The target is a CENP-V/GFA domain-containing protein from Sordariomycetes.

Target sequence: MDARCQCGQIAFKTPLPKPLALYICHCSSCRRQASSAFGTSAIFPRFRLPNMDLLSVYARPTASGHTLYCYFCRNCGTRLIHATPSKDVVSVKGGCIEGLDWSKAVHIWTKSAMVPIPEGSETHSEDNTSSSFRSASTSTSSSAGSPEAHYRETQEMLDQPNDEPAPSSEADRAGGPVVGACELSG

Starting nanobody, numbered sequentially along the chain: EVKLVESGGGLVQPGGSLRLSCAASGGTSSEDAMGWYRQTPGKQRDLVADIEFIGSTYYGDSVKGRFTISRDNTKNTVYLQMNSLKPEDTAVYYCARSLGPLPLTDASDWPYWGQGTQVTVSS

The two are predicted to dock like this:
Amino acid sequence: MDARCQCGQIAFKTPLPKPLALYICHCSSCRRQASSAFGTSAIFPRFRLPNMDLLSVYARPTASGHTLYCYFCRNCGTRLIHATPSKDVVSVKGGCIEGLDWSKAVHIWTKSAMVPIPEGSETHSEDNTSSSFRSASTSTSSSAGSPEAHYRETQEMLDQPNDEPAPSSEADRAGGPVVGACELSG
Amino acid sequence: EVKLVESGGGLVQPGGSLRLSCAASGGTSSEDAMGWYRQTPGKQRDLVADIEFIGSTYYGDSVKGRFTISRDNTKNTVYLQMNSLKPEDTAVYYCARSLGPLPLTDASDWPYWGQGTQVTVSS
């Protein structure tokens, strides 16, 4: 799939013809990161980056104790890729990618949603790692939390794809705690 | 401040072996991708190999099967085992470190470089 920043000076192909998973995160951290009503995250296997002379990195701690590396275009500010060394997957920001099938997106932190969520979407009130591990296929609700509980959960979340990636399954076991989908997105 | 110190270069006969080391220090993270490039006079730096913190490797076509990159994350050190050396492997070998955990496809994109170590393969 083709991806690019707003100014077009950073352009690359994703390593697969479709993402391993696609998320729309409604938490407040992802909204601030995206300057939008929600954040978007397309999960791909780790890949080597072209055109890095215009990329810069914002590094921040996560609640899981890992560092999240947020790549952005130095010229136009477009956030493009989030990565952590504990995972063999990366998040490519969905708004930067041509041809994504958004009907397959998993909506997380829907309790904080600012916009309507399409009927029939897979939804989780919070992070899908708490309600959709392998034995439970979907959850459309969980117990409502306070605003402060939501904020703490966002800070402590782990980013994890729900599906086992076919092309790099052995690499998926890289050391460290599991990073949740919202954490990788945010 | 990021520092990269290469060692292990030298003169070797064709068919011989060398092991290069690169010790990394400084910066805010030890989880960056690292690699080896080589340069002959008047030419661009060519990828030899790179390695991610999680151990994933990538090799240039001309060294595949003869060279092995490895890393010791506890010492922040990357190694290049060079076997079956040929005169064409004669170059200055540079250690490189990325900005973040993902390796880079273009030499000009790597932000951090060592001073280089000379490898000479001659009879």

All structures and binding effects described here are predicted by computation, not measured.

## Trial 1: F53Y

With the starting nanobody as the reference, what does the CDR2 mutation F53Y do?

Result: Predicted affinity is about unchanged, and the reference stays. Either ring rests against target P85, and the added hydroxyl finds no partner.

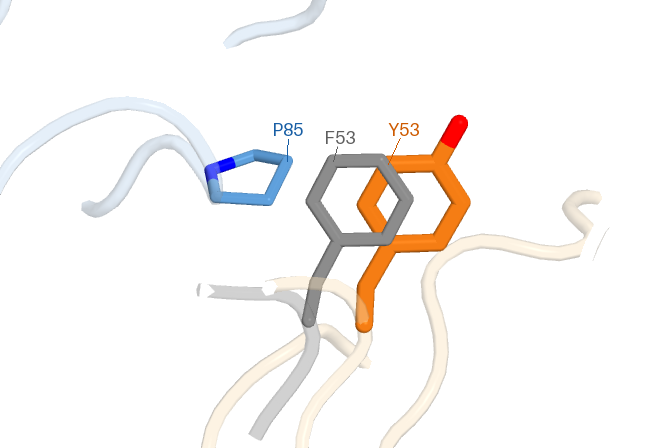
F53Y beside target P85, with the old side chain gray, the new one orange and the target blue. Each close-up shows one of several predicted models, with close polar atoms joined by dashes; the discussion ignores those that don't recur across predictions.

## Trial 2: L102D

How does L102D, in CDR3, affect binding?

Result: Predicted affinity falls sharply, and no reliable pose emerges. The leucine sits among target L49, Y71, A83 and V90, a hydrophobic patch where burying a charge is probably costly.

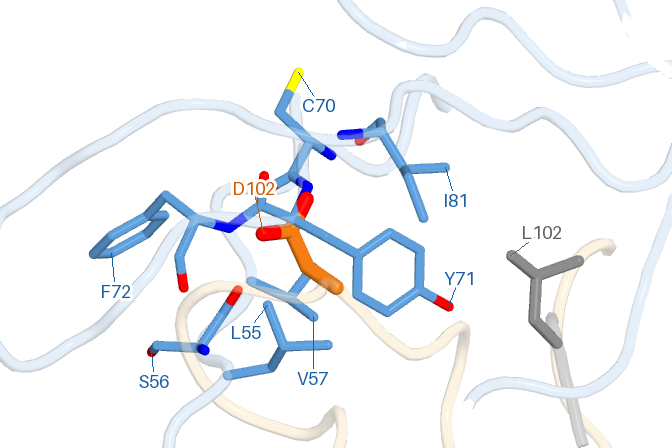
L102D overlaid on the reference pose, near target L55, V57, Y71 and I81.

## Trial 3: P103A

What follows from P103A, one residue along?

Result: It is predicted to improve binding and joins the reference. Alanine gives up proline's packing against target R48 but keeps the main-chain hydrogen bond to target L49. Elsewhere, binder I54 gains contact with target R46, while binder L99 and L104 lose backbone hydrogen bonds. These contacts do not readily explain the gain.

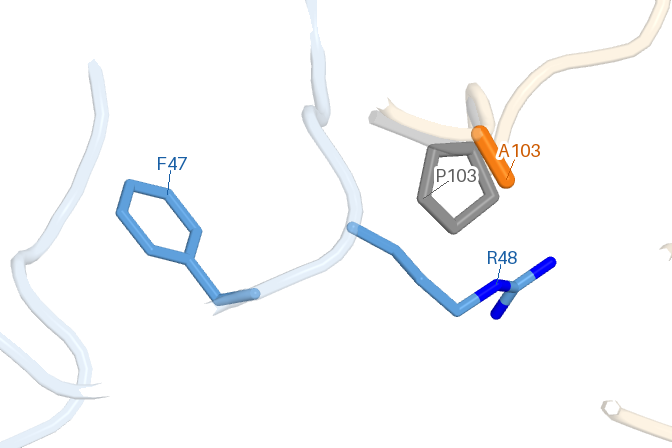
P103A with target F47 and R48.

## Trial 4: E31M

What happens when CDR1 carries E31M?

Result: The predicted effect is strongly negative, leaving the binder's placement uncertain. Glutamate hydrogen-bonds to target Y69 and lies against target P85. Methionine is a poor hydrogen-bond acceptor, which may account for the loss.

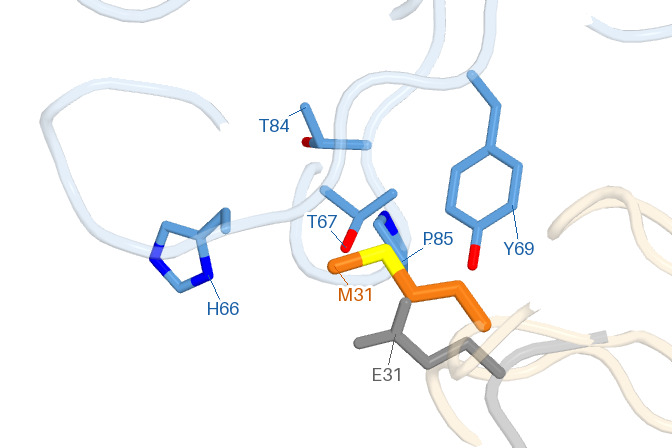
E31M superimposed on the reference pose, near target T67, Y69 and P85.

## Trial 5: Y58D and P101V

How do Y58D in CDR2 and P101V in CDR3 fare together?

Result: The pair comes out behind in the prediction. Aspartate, like tyrosine, touches target R48. Valine keeps proline's contacts with target R46, Y69 and P85 and adds A83 and a backbone hydrogen bond to Y71, while binder L99 leaves target V57. Neither mutation can be blamed alone.

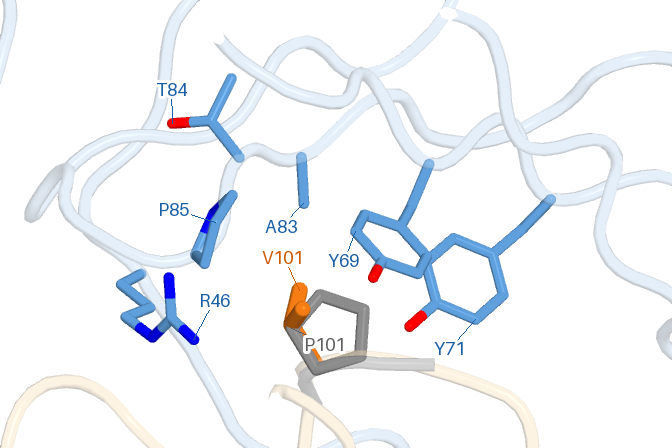
P101V among target R46, Y69, Y71, A83 and P85.

## Trial 6: E52D and L104P

What about combining E52D in CDR2 with L104P in CDR3?

Result: Predicted affinity rises, and both mutations enter the reference. The shorter acid retains the salt bridge to target R46. Position 104 trades packing against target L49 for contact with M52 and a backbone hydrogen bond to R48. Binder L99 also gains contacts with target M52, S56 and Y71. Proline may set the loop in a useful shape, but this trial cannot divide the credit.

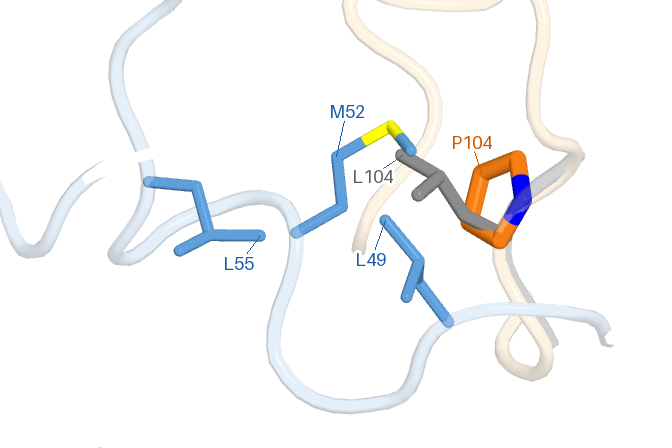
L104P with target L49, M52 and L55.

## Trial 7: I54Y

What does a larger CDR2 side chain, I54Y, bring?

Result: It is predicted to weaken binding. Isoleucine lies against target S86 and D88; tyrosine instead meets R46, P85 and K87 and hydrogen-bonds to the target backbone at T84 and K87. Binder Y58 and T105 lose packing against target R48 and L49, respectively, which may outweigh the new bonds.

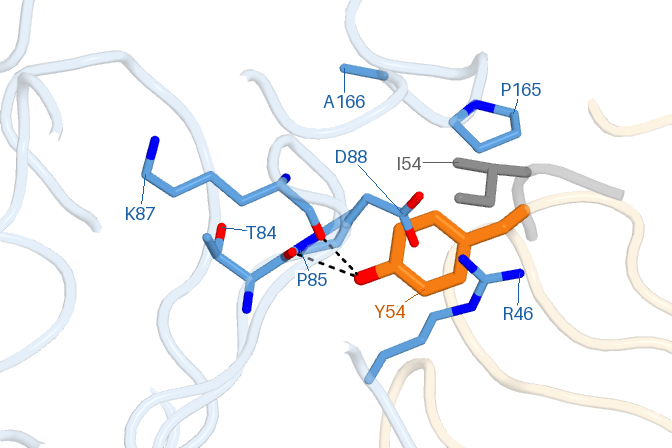
I54Y near target R46, T84, P85, K87 and D88.

## Trial 8: L102Y and D109L

How does CDR3 respond to L102Y together with D109L?

Result: The variant comes out far behind in the prediction, with no dependable pose. Tyrosine may crowd the leucine's hydrophobic site, and D109L removes a side chain that hydrogen-bonds to the backbone of target N51 and M52. Either or both could be responsible.

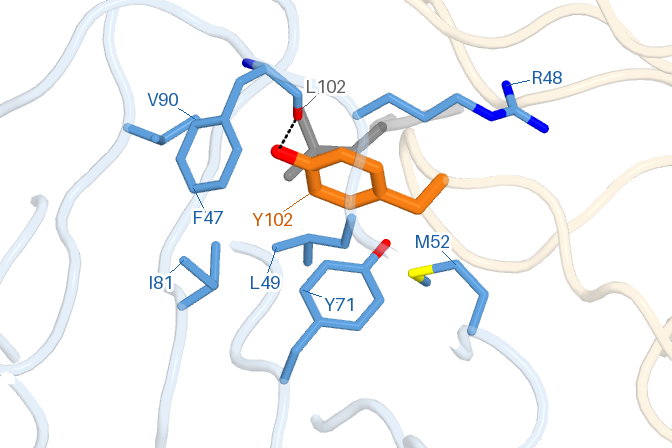
L102Y among target L49, M52, Y71, I81 and V90.

## Trial 9: L99F

Does L99F, in CDR3, change the prediction?

Result: Predicted affinity falls. Leucine touches target M52, S56 and V57, and its backbone bonds to target Y71. Phenylalanine retains only V57, suggesting that the rigid ring fits this surface less well.

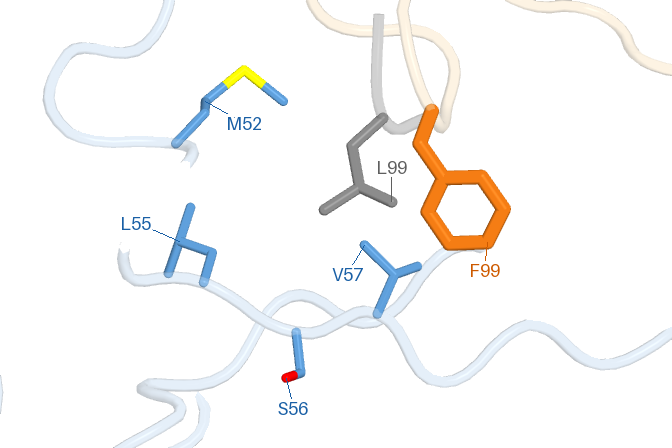
L99F beside target M52, L55, S56 and V57.

## Trial 10: P104G

What is the effect of P104G?

Result: The predicted effect is negative. Glycine preserves the backbone hydrogen bond to target R48 but has no side chain to lay against target M52. It probably also loosens the loop.

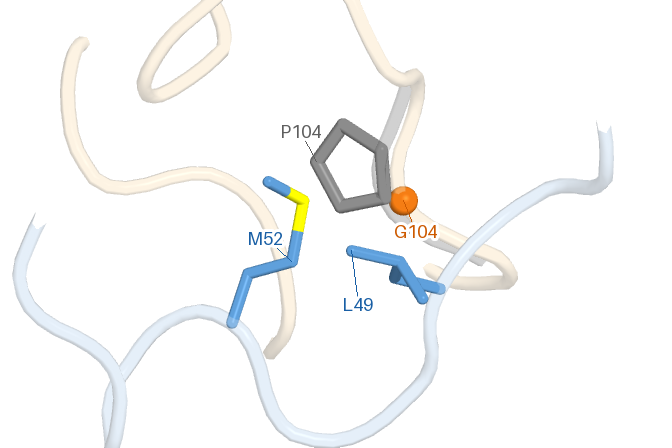
P104G with target L49 and M52.

## Trial 11: P101K

Where does P101K leave the design?

Result: It is predicted to impair binding severely, and the complex cannot be modelled with confidence. Proline nestles against target Y69, Y71 and P85, its backbone bonded to R46. A long, positive lysine probably suits neither that snug space nor the nearby arginine.

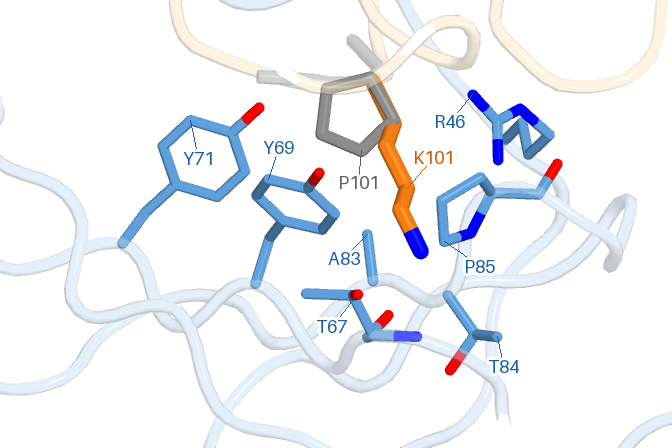
P101K placed on the reference pose, near target R46, Y69, Y71 and P85.

## Trial 12: D50E

What comes of lengthening a CDR2 acid with D50E?

Result: The mutation is predicted to weaken binding. Either acid forms a salt bridge with target R48, but binder Y58 now loses that arginine and binder I54 loses target S86 and D88. Despite gains in the other loops, the extra length may push CDR2 out of position.

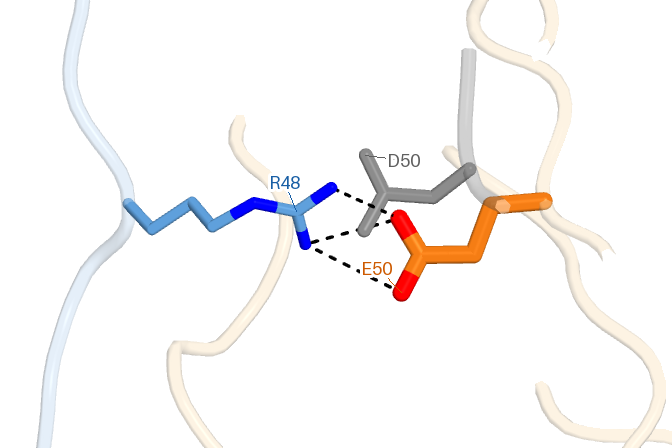
D50E beside target R48.

## Trial 13: S98D

How does S98D, in CDR3, turn out?

Result: Predicted affinity falls steeply, and no trustworthy pose is found. Serine only grazes target M52, so its contacts explain little. A charge here might disturb the loop's conformation.

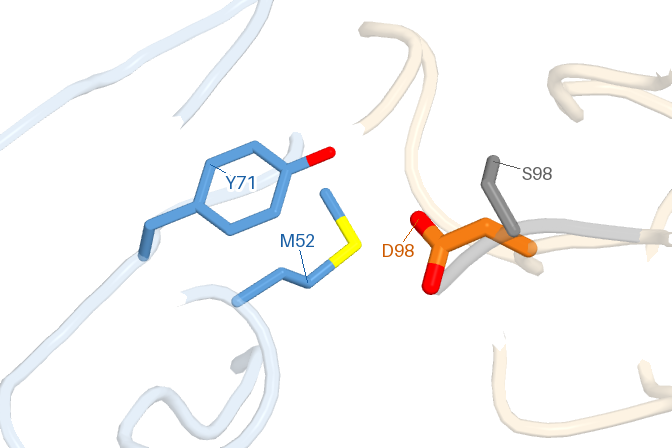
S98D overlaid on the reference pose, with target M52 and Y71.

## Trial 14: L102F

What does L102F do?

Result: The predicted effect is large and negative, with no convincing pose. Phenylalanine is hydrophobic like leucine, so the site formed by target L49, Y71, A83 and V90 appears to select for size and shape too. That also fits the aspartate and tyrosine variants.

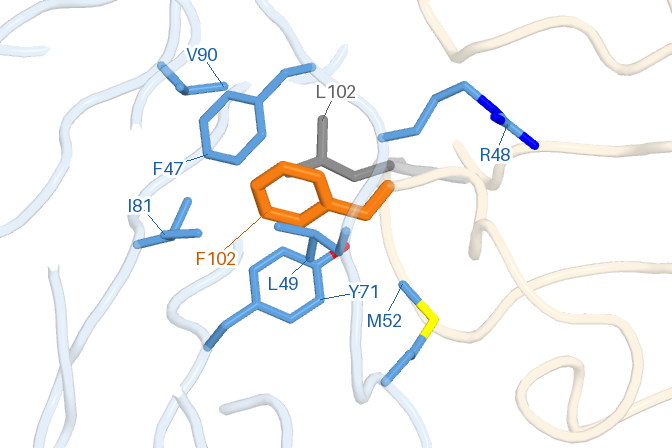
L102F among target L49, M52, Y71, I81 and V90.

## Trial 15: T105N

How does T105N, a polar exchange in CDR3, compare with the reference?

Result: It comes out behind in the prediction. Asparagine keeps the contact with target R48 and the main-chain bond to L49, but not threonine's packing against that leucine, perhaps for want of a methyl group. Binder I54 and Y58 also lose contacts, though S29, E31 and S98 gain some.

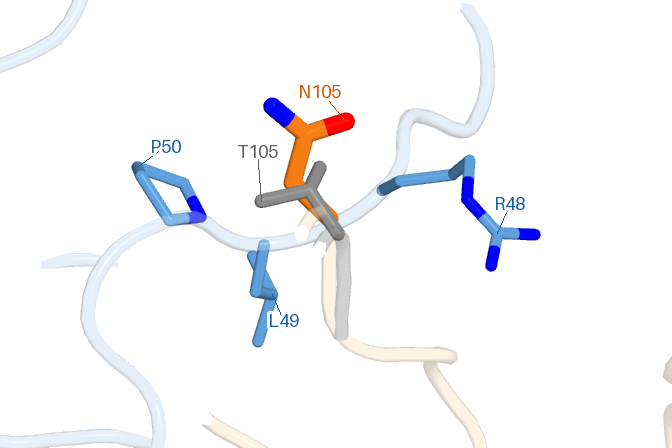
T105N with target R48, L49 and P50.

## Trial 16: P104L

What if P104L restores the starting leucine?

Result: It is predicted to weaken binding greatly. Leucine still touches target M52, but the backbone hydrogen bond to R48 disappears, and binder L99 and T105 lose contacts too. Since binder D52 remains, this points to proline as a major contributor in trial 6, probably through loop shape. Glycine, which keeps that bond, costs less.

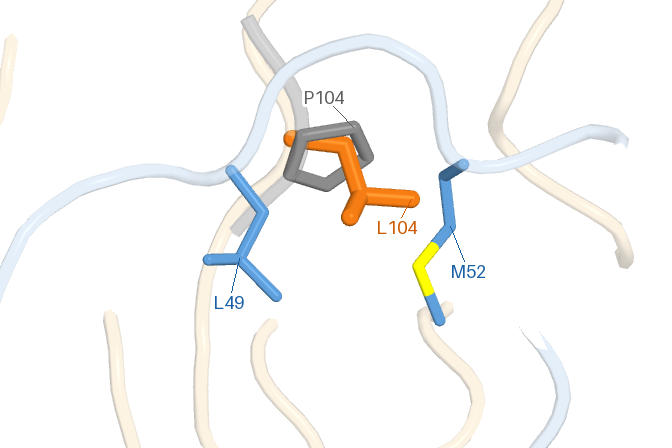
P104L beside target L49 and M52.

## Trial 17: D52S

What happens with D52S in CDR2?

Result: It is predicted to strengthen binding and is carried into the reference. The salt bridge to target R46 gives way to simple packing. Binder S56 gains a hydrogen bond to target D88 and binder P101 reaches target A83, while binder L99 loses some packing. The small serine may let neighboring residues settle more favorably.

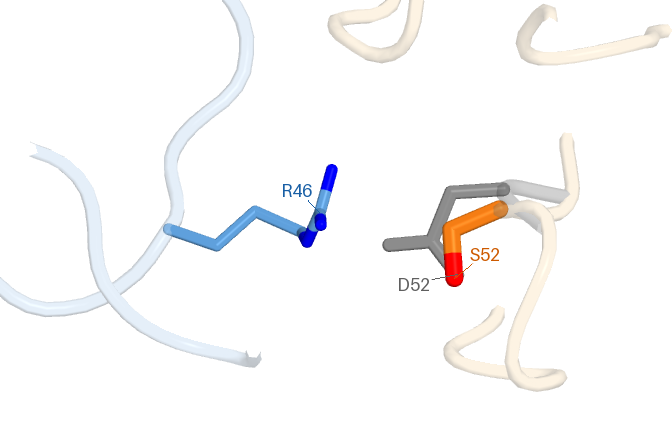
D52S beside target R46.

## The overall best design

The best design carries P103A, L104P and E52S (by way of E52D), and comes out far ahead of the start in the prediction, with a confidently modelled interface.

Final sequence: EVKLVESGGGLVQPGGSLRLSCAASGGTSSEDAMGWYRQTPGKQRDLVADISFIGSTYYGDSVKGRFTISRDNTKNTVYLQMNSLKPEDTAVYYCARSLGPLAPTDASDWPYWGQGTQVTVSS

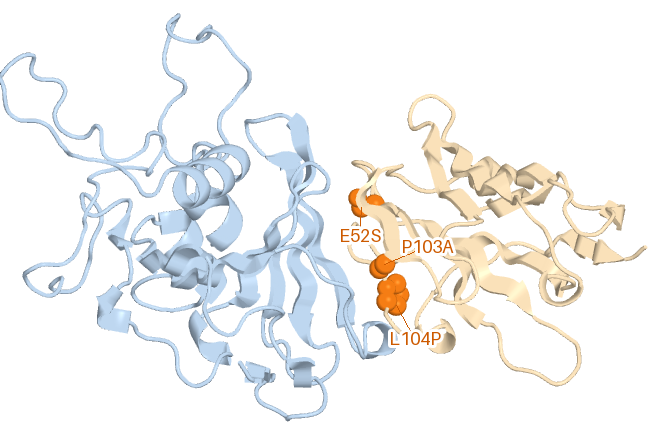
The final complex, with the target pale blue, the binder pale orange and side chains that differ from the start as orange spheres.

## What does this target want from a binder?

The predictions favor an interface centered on CDR3. Binder L102 fills the hydrophobic site around target Y71, A83 and V90, with L99 against target V57 and a compact P101 against target Y69 and P85. Alanine at 103, proline at 104 and threonine at 105 suit the stretch whose backbone bonds to target R48 and L49.

In the other loops, they favor a hydrogen-bonding glutamate at 31 for target Y69, a short acid at 50 for target R48, and isoleucine at 54 along the target's S86–D88 loop. At 52, a small neutral serine is preferred even at the cost of a salt bridge.

They disfavor aromatic rings at binder positions 54, 99 and 102, aspartate at 98 or 102, lysine at 101, methionine at 31, and leucine or glycine at 104.